Client: The target is a rhodanese domain-containing protein from Ornithorhynchus anatinus, possibly just one domain.

Target sequence: MAKLFLQVMGHLDMSDTTATSDLIRTWIGQTFPDVEPLATEVLQTWMEVKPGELIILDTRSAAEFDVSHLPGAIRVDPDRKDLSELLQQHLSPEGNDAAGRVPREEIVCYCTVGYRSSSVARALSAGRPSGARRVYNVDGGLVKWASESRRMEDSQGRATQFIHPGNAVWARAVRPELRAWM

Starting minibinder: NKYSEDELDEKFDKFFKRFFKVADKKGLSLLEKGVAGLRIAQFLKDNGKYEGFYDEFVEISEGLDDDDIDTVIDIADSPNLSEKLLKFLKKKQ

Consultant: Every structure and binding outcome here is computed, not measured.

Client: If we make Asp13Val+Val35Thr in the binder, do we lose predicted affinity?

Consultant: Yes, it falls sharply. On helix 1, Val13 touches target Gln7 but cannot keep aspartate's hydrogen bond to target His11. On helix 2, Val35 rests against target Leu23, Thr26 and Trp27, whereas the more polar threonine only grazes that area. Either swap could be responsible.

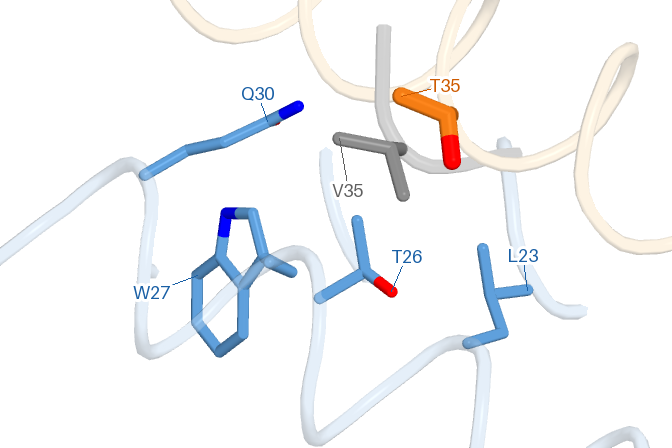
Val35Thr near target Leu23, Thr26, Trp27 and Gln30, with the old side chain gray, the new one orange and target residues blue. Throughout, dashed lines are the polar contacts of just the one model drawn; a bond that most other predictions lack is treated as absent in the text.

Client: Compare Lys33Ile+Ala41Glu with the current lead, still the starting design: which is predicted to bind more tightly?

Consultant: The lead, by far; the mutant has no reliable pose. In the lead's helix 2, Lys33 touches target Leu12, and Ala41 meets target Leu4 and Phe5. Burying a charge against those greasy residues is a plausible cost.

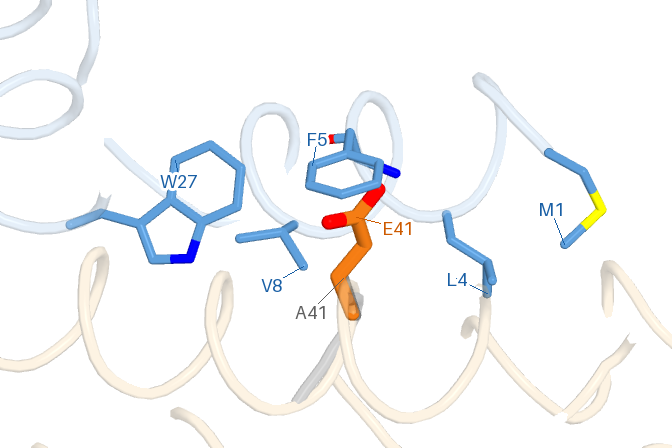
Ala41Glu overlaid on the earlier pose, near target Leu4 and Phe5.

Client: Does Ala41Met+Tyr54Met strengthen predicted binding?

Consultant: No, it weakens. Met41 reaches beyond alanine's partners to target Val8 and Trp27, but binder Val35 and Arg39 lose Trp27, suggesting crowding. On helix 3, Met54 gives up tyrosine's contact with target Met1 and merely brushes Leu4.

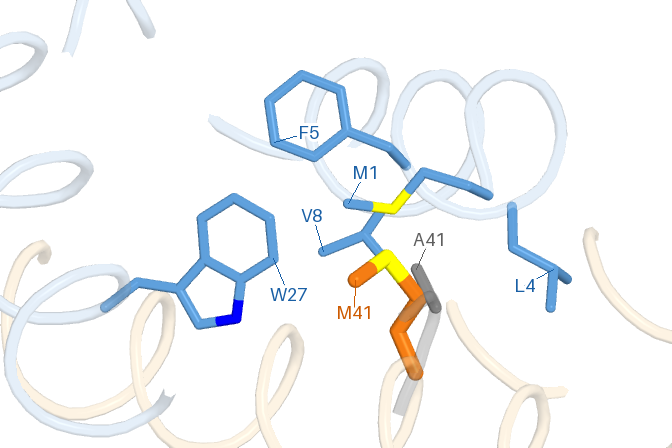
Ala41Met among target Leu4, Phe5, Val8 and Trp27.

Client: Would Phe16Trp+Asp77Asn cost us predicted affinity?

Consultant: No, we gain it, and this becomes the current lead. Phe16, on helix 1, touches only target Val8. Tryptophan's larger ring also covers target Gln7 and His11, and it hydrogen-bonds to Gln7. Position 77, on helix 4, has no lasting target contact either way, so Trp16 is the likelier contributor.

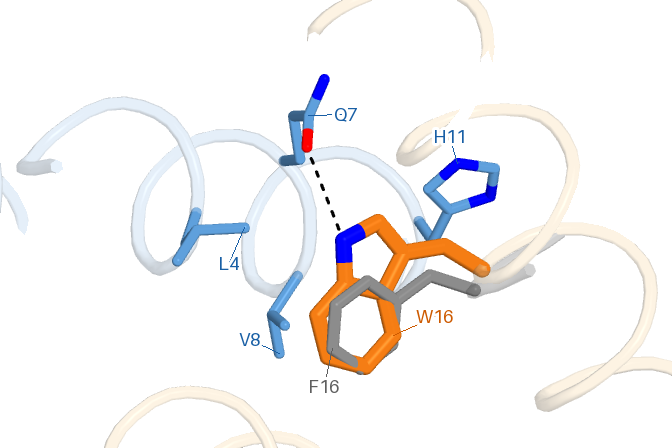
Phe16Trp beside target Gln7, Val8 and His11.

Client: Which should bind more tightly, Leu31Tyr+Val35Ile or the current lead?

Consultant: The lead, according to the prediction. On helix 2, Tyr31 keeps leucine's contacts with target Leu23 and Thr26, adding hydrogen bonds to Thr26 and the Asp22 backbone. Ile35 keeps valine's partners. Binder Leu38 trades target Phe5 for Met9, but the contacts don't clearly explain the decline.

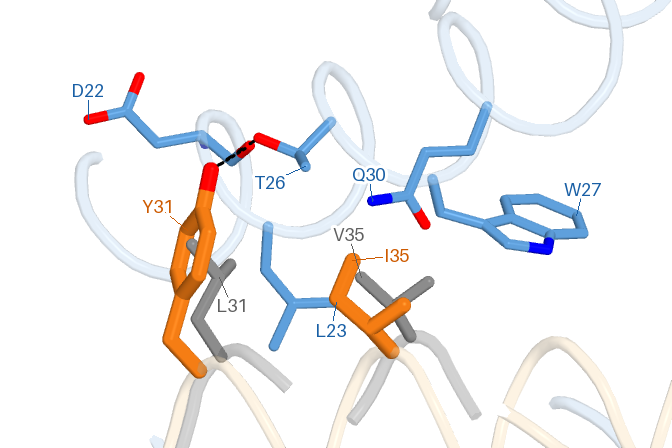
Leu31Tyr+Val35Ile near target Asp22, Leu23, Thr26 and Trp27.

Client: Is Leu30Glu+Leu31Glu expected to strengthen binding?

Consultant: Yes, and it becomes the current lead. On helix 2, position 30 trades contacts with target Leu12 and Met14 for a hydrogen bond to the backbone of Asp13 in the same target loop. Glu31 still touches target Leu23 and now hydrogen-bonds to Thr26. This edge may suit long side chains with polar tips.

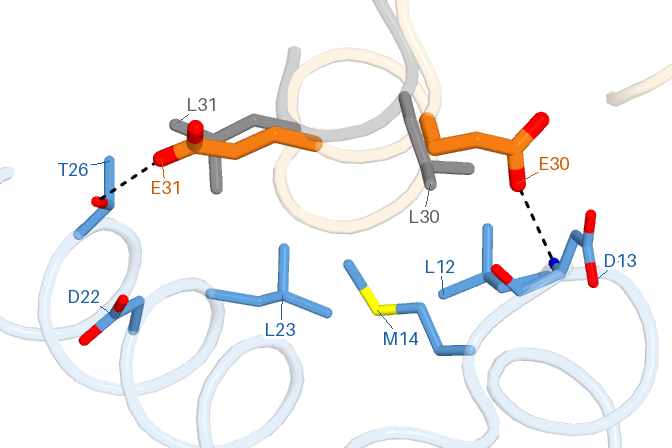
Leu30Glu+Leu31Glu near target Leu12, Asp13, Leu23 and Thr26.

Client: If we make Asp9Ser+Arg39Trp, does predicted affinity drop?

Consultant: Yes, steeply, and no dependable pose emerges. Serine cannot form the salt bridge between Asp9, on helix 1, and target Lys3. Tryptophan adds a bulky ring on helix 2, where Arg39 lies against target Trp27. Their effects can't be separated.

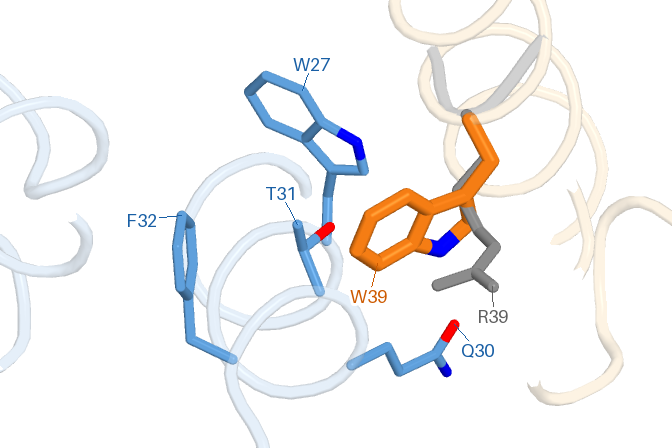
Arg39Trp overlaid on the earlier pose, near target Trp27, Gln30 and Thr31.

Client: Compare Leu38Phe+Lys45Met+Tyr54Leu with the current lead: which does the prediction favor?

Consultant: The mutant, which takes over as lead. On helix 2, Phe38 keeps leucine's contacts with target Phe5, Val8, Leu23 and Trp27 and adds Met9. Met45 retains target Phe5 and gains Met1, which Leu54 now only skims. Fuller hydrophobic coverage probably helps, though no swap is isolated.

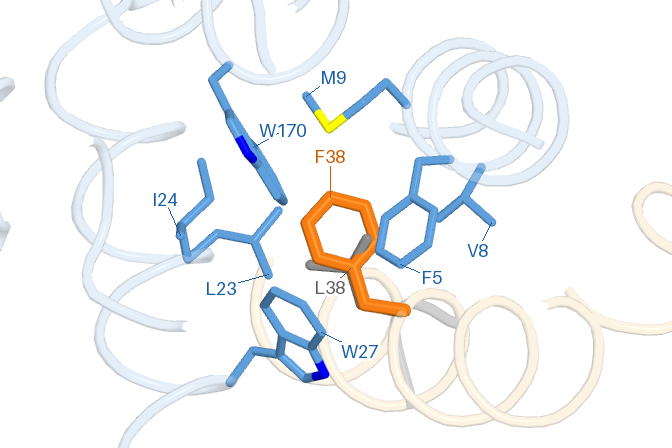
Leu38Phe among target Phe5, Val8, Met9, Leu23 and Trp27.

Client: Does Leu44Tyr+Leu54Val strengthen modelled binding?

Consultant: No, it stays about the same, so the lead stands. Tyr44, on helix 2, meets target Leu4 just as leucine does. Val54 loses an already faint contact with target Met1, which seems dispensable.

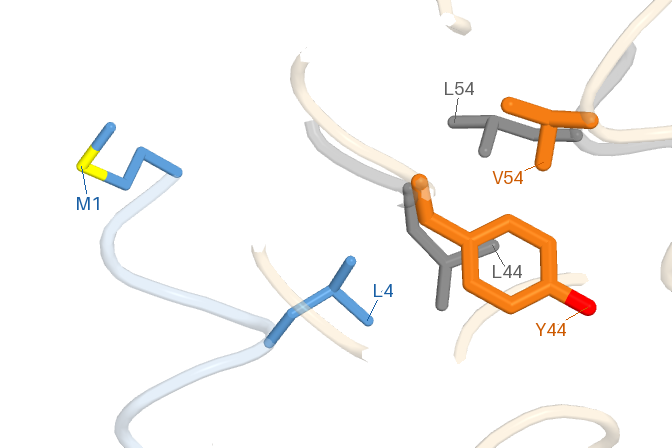
Leu44Tyr+Leu54Val near target Met1 and Leu4.

Client: Do we lose predicted affinity with Trp16Phe+Arg39Phe?

Consultant: Yes, it falls. Phe16 retains only target Val8, giving up Gln7 and His11. Phe39 touches target Trp27, Gln30 and Thr31 but lacks arginine's hydrogen bond to the Gln30 backbone. The result fits a useful role for Trp16 without proving it.

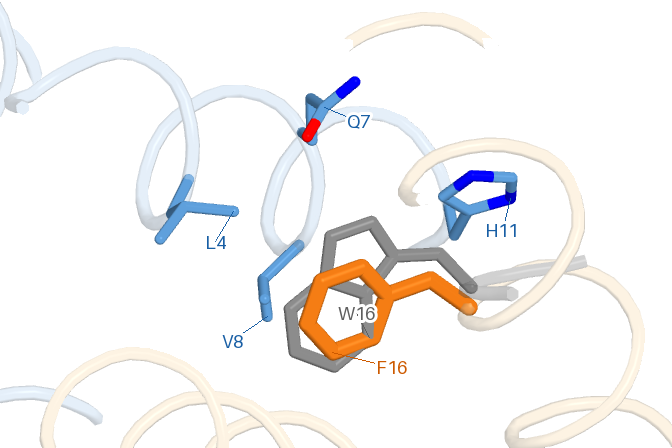
Trp16Phe beside target Gln7, Val8 and His11.

Client: Between Lys17Arg+Glu30Lys+Arg39Trp and the current lead, which is the tighter predicted binder?

Consultant: The lead, by a wide margin. Arg17, on helix 1, keeps lysine's contact with target His11. Lys30 reverses the charge yet still bonds to the target's Asp13 backbone, and Trp39 touches target Trp27 and hydrogen-bonds to Gln30. Binder Glu31 loses target Leu23, but the contacts hardly explain so large a drop.

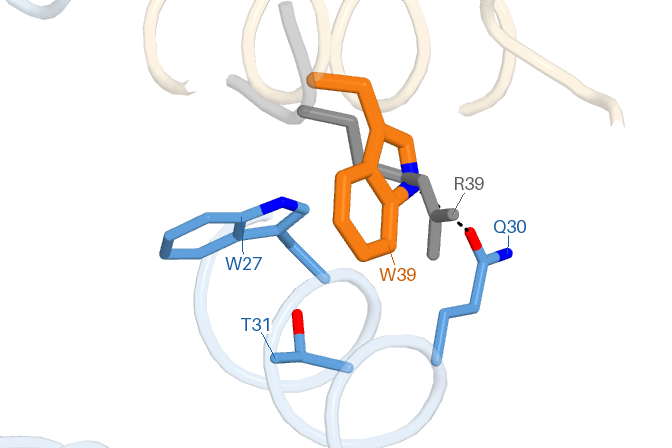
Arg39Trp against target Trp27, Gln30 and Thr31.

Client: Is binding predicted to strengthen with Phe38Tyr+Arg39Thr?

Consultant: No, it gets much weaker. Tyr38 keeps phenylalanine's partners but brings a hydroxyl into hydrophobic surroundings, where burial may be costly. Thr39 hydrogen-bonds to target Trp27 instead of the Gln30 backbone, and binder Val35 loses target Leu23.

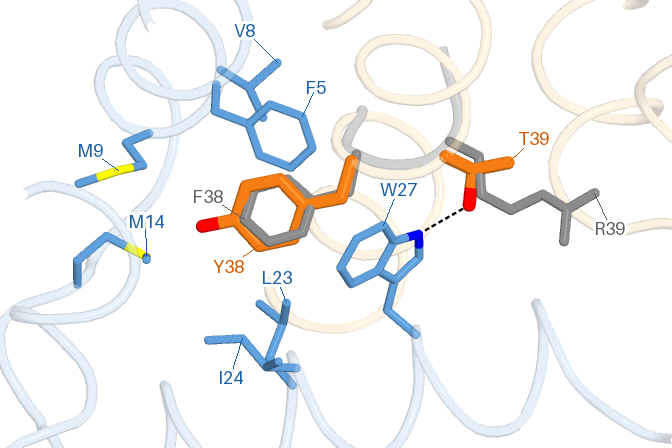
Phe38Tyr+Arg39Thr near target Phe5, Val8, Met9, Leu23 and Trp27.

Client: If we make Asp13Trp+Glu31Asp, do we lose modelled affinity?

Consultant: Yes, a great deal, and the pose shifts. Neither new residue holds a target contact, so the hydrogen bonds to target His11 and Thr26 disappear. Aspartate may be too short at 31, while tryptophan fails to replace the small, polar Asp13 on the binder.

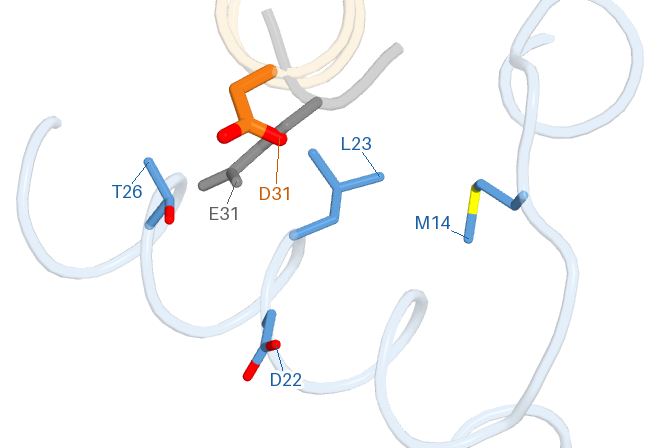
Glu31Asp near target Leu23 and Thr26.

Client: Compare Glu31Gln+Phe38Trp with the current lead: which is expected to bind more tightly?

Consultant: The lead, by a long way. Gln31 preserves glutamate's contacts. Trp38 reaches target Ile24 and Trp170 but leaves Leu23, and binder Val35 loses target Leu23 and Thr26. The larger ring may be prying its neighbor away.

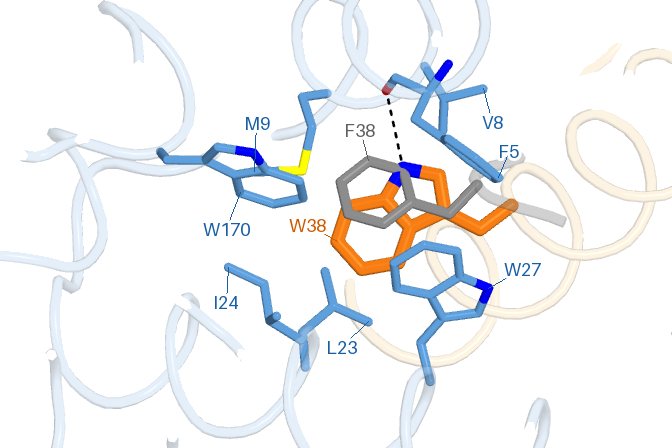
Phe38Trp among target Phe5, Leu23, Ile24, Trp27 and Trp170.

Client: Does Trp16Leu+Phe38Met+Leu44Lys improve predicted binding?

Consultant: No, it weakens greatly. Leu16 keeps tryptophan's partners but cannot hydrogen-bond to target Gln7. Met38 loses target Val8 and Met9, and Lys44 puts a charge beside target Leu4. All three could contribute.

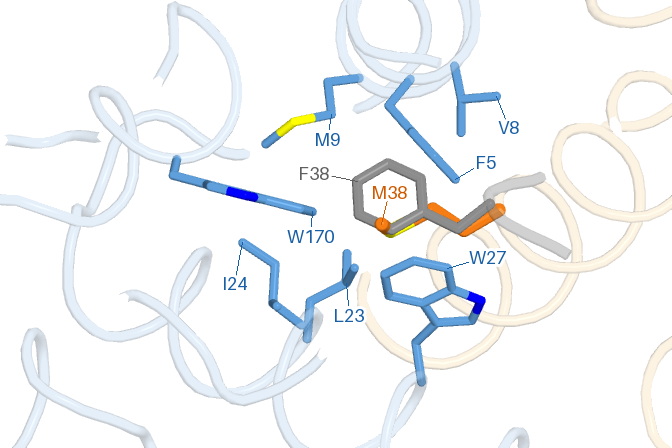
Phe38Met among target Phe5, Val8, Met9, Leu23 and Trp27.

Client: Would we lose predicted affinity with Asp9Glu+Arg39Gly?

Consultant: No, it is roughly kept, and the lead stays. Glu9 preserves the salt bridge to target Lys3 and the backbone hydrogen bond with Gln7. Gly39 scarcely reaches target Trp27 and drops the Gln30 bond, so arginine seems inessential, although the other replacements there accompanied losses.

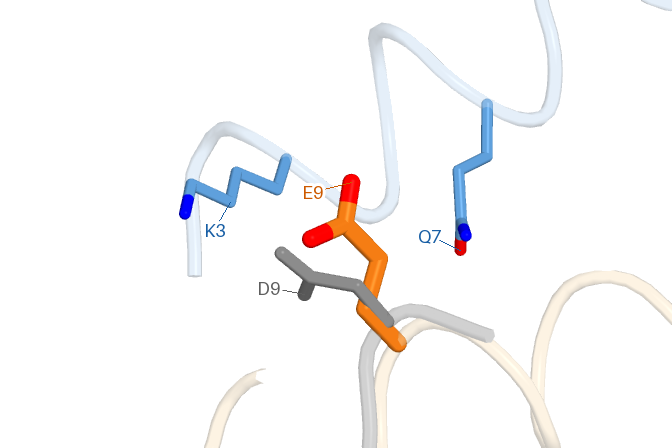
Asp9Glu beside target Lys3 and Gln7.

Client: Which is modelled as binding more tightly, Asp9Gln+Lys17Asn+Ala41Ser or the current lead?

Consultant: Neither; they look equivalent, so we keep the lead. Gln9 loses the salt bridge to target Lys3 but retains the Gln7 bond, suggesting the charge is optional. Asn17 still touches target His11, and little Ser41 fits against target Leu4 and Phe5 as alanine does.

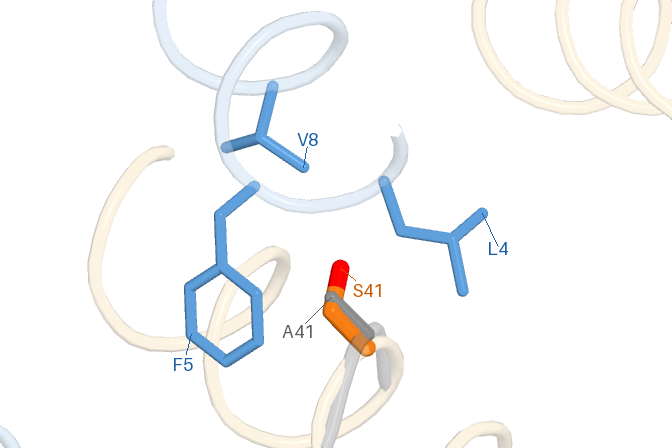
Ala41Ser beside target Leu4, Phe5 and Val8.

Client: Does Phe12Lys+Phe20Asp strengthen predicted binding?

Consultant: No, it is far weaker, with a different pose. On helix 1, Phe12 covers target Leu4, and Phe20 covers target Val8 and His11. Lys12 makes no lasting contact, and Asp20 ends up by target Leu6. Charges probably cannot replace those hydrophobic rings.

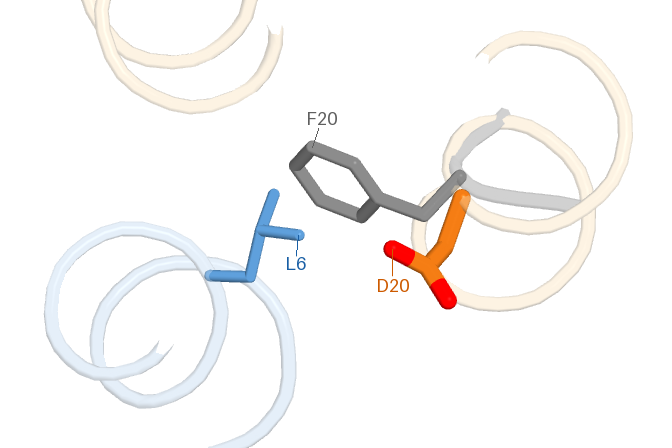
Phe20Asp near target Leu6, with the old binder overlaid on the new pose.

Client: Which design is best overall?

Consultant: The one carrying Phe16Trp+Leu30Glu+Leu31Glu+Leu38Phe+Lys45Met+Tyr54Leu+Asp77Asn. It is predicted to bind far better than the start, with a confidently modelled interface.

Final sequence: NKYSEDELDEKFDKFWKRFFKVADKKGLSEEEKGVAGFRIAQFLMDNGKYEGFLDEFVEISEGLDDDDIDTVIDIANSPNLSEKLLKFLKKKQ

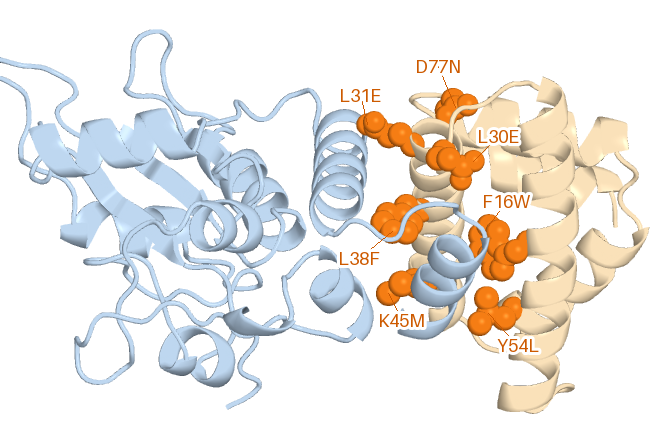
The whole final complex, with the target pale blue, the binder pale orange and side chains changed from the start as orange spheres.

Client: What does this target want from a binder?

Consultant: The predictions favor snug hydrophobic coverage of target Leu4, Phe5, Val8, Met9, Leu23 and Trp27 by binder helices 1 and 2. That means phenylalanine at binder positions 12, 20 and 38, valine at 35, something small at 41, and uncharged, greasy side chains at 44 and 45.

Around that patch, they favor hydrogen bonds from binder Asp13 to target His11, from Trp16 to target Gln7, from Glu30 to the target's Asp13 backbone, and from Glu31 to target Thr26. Binder positions 9, 17 and 54 allow some latitude.

They disfavor charges within the hydrophobic patch, extra bulk at 35, 38 or 41, aromatic rings at 39 and a shortened side chain at 31. Because the swaps come in groups, each preference remains an inference.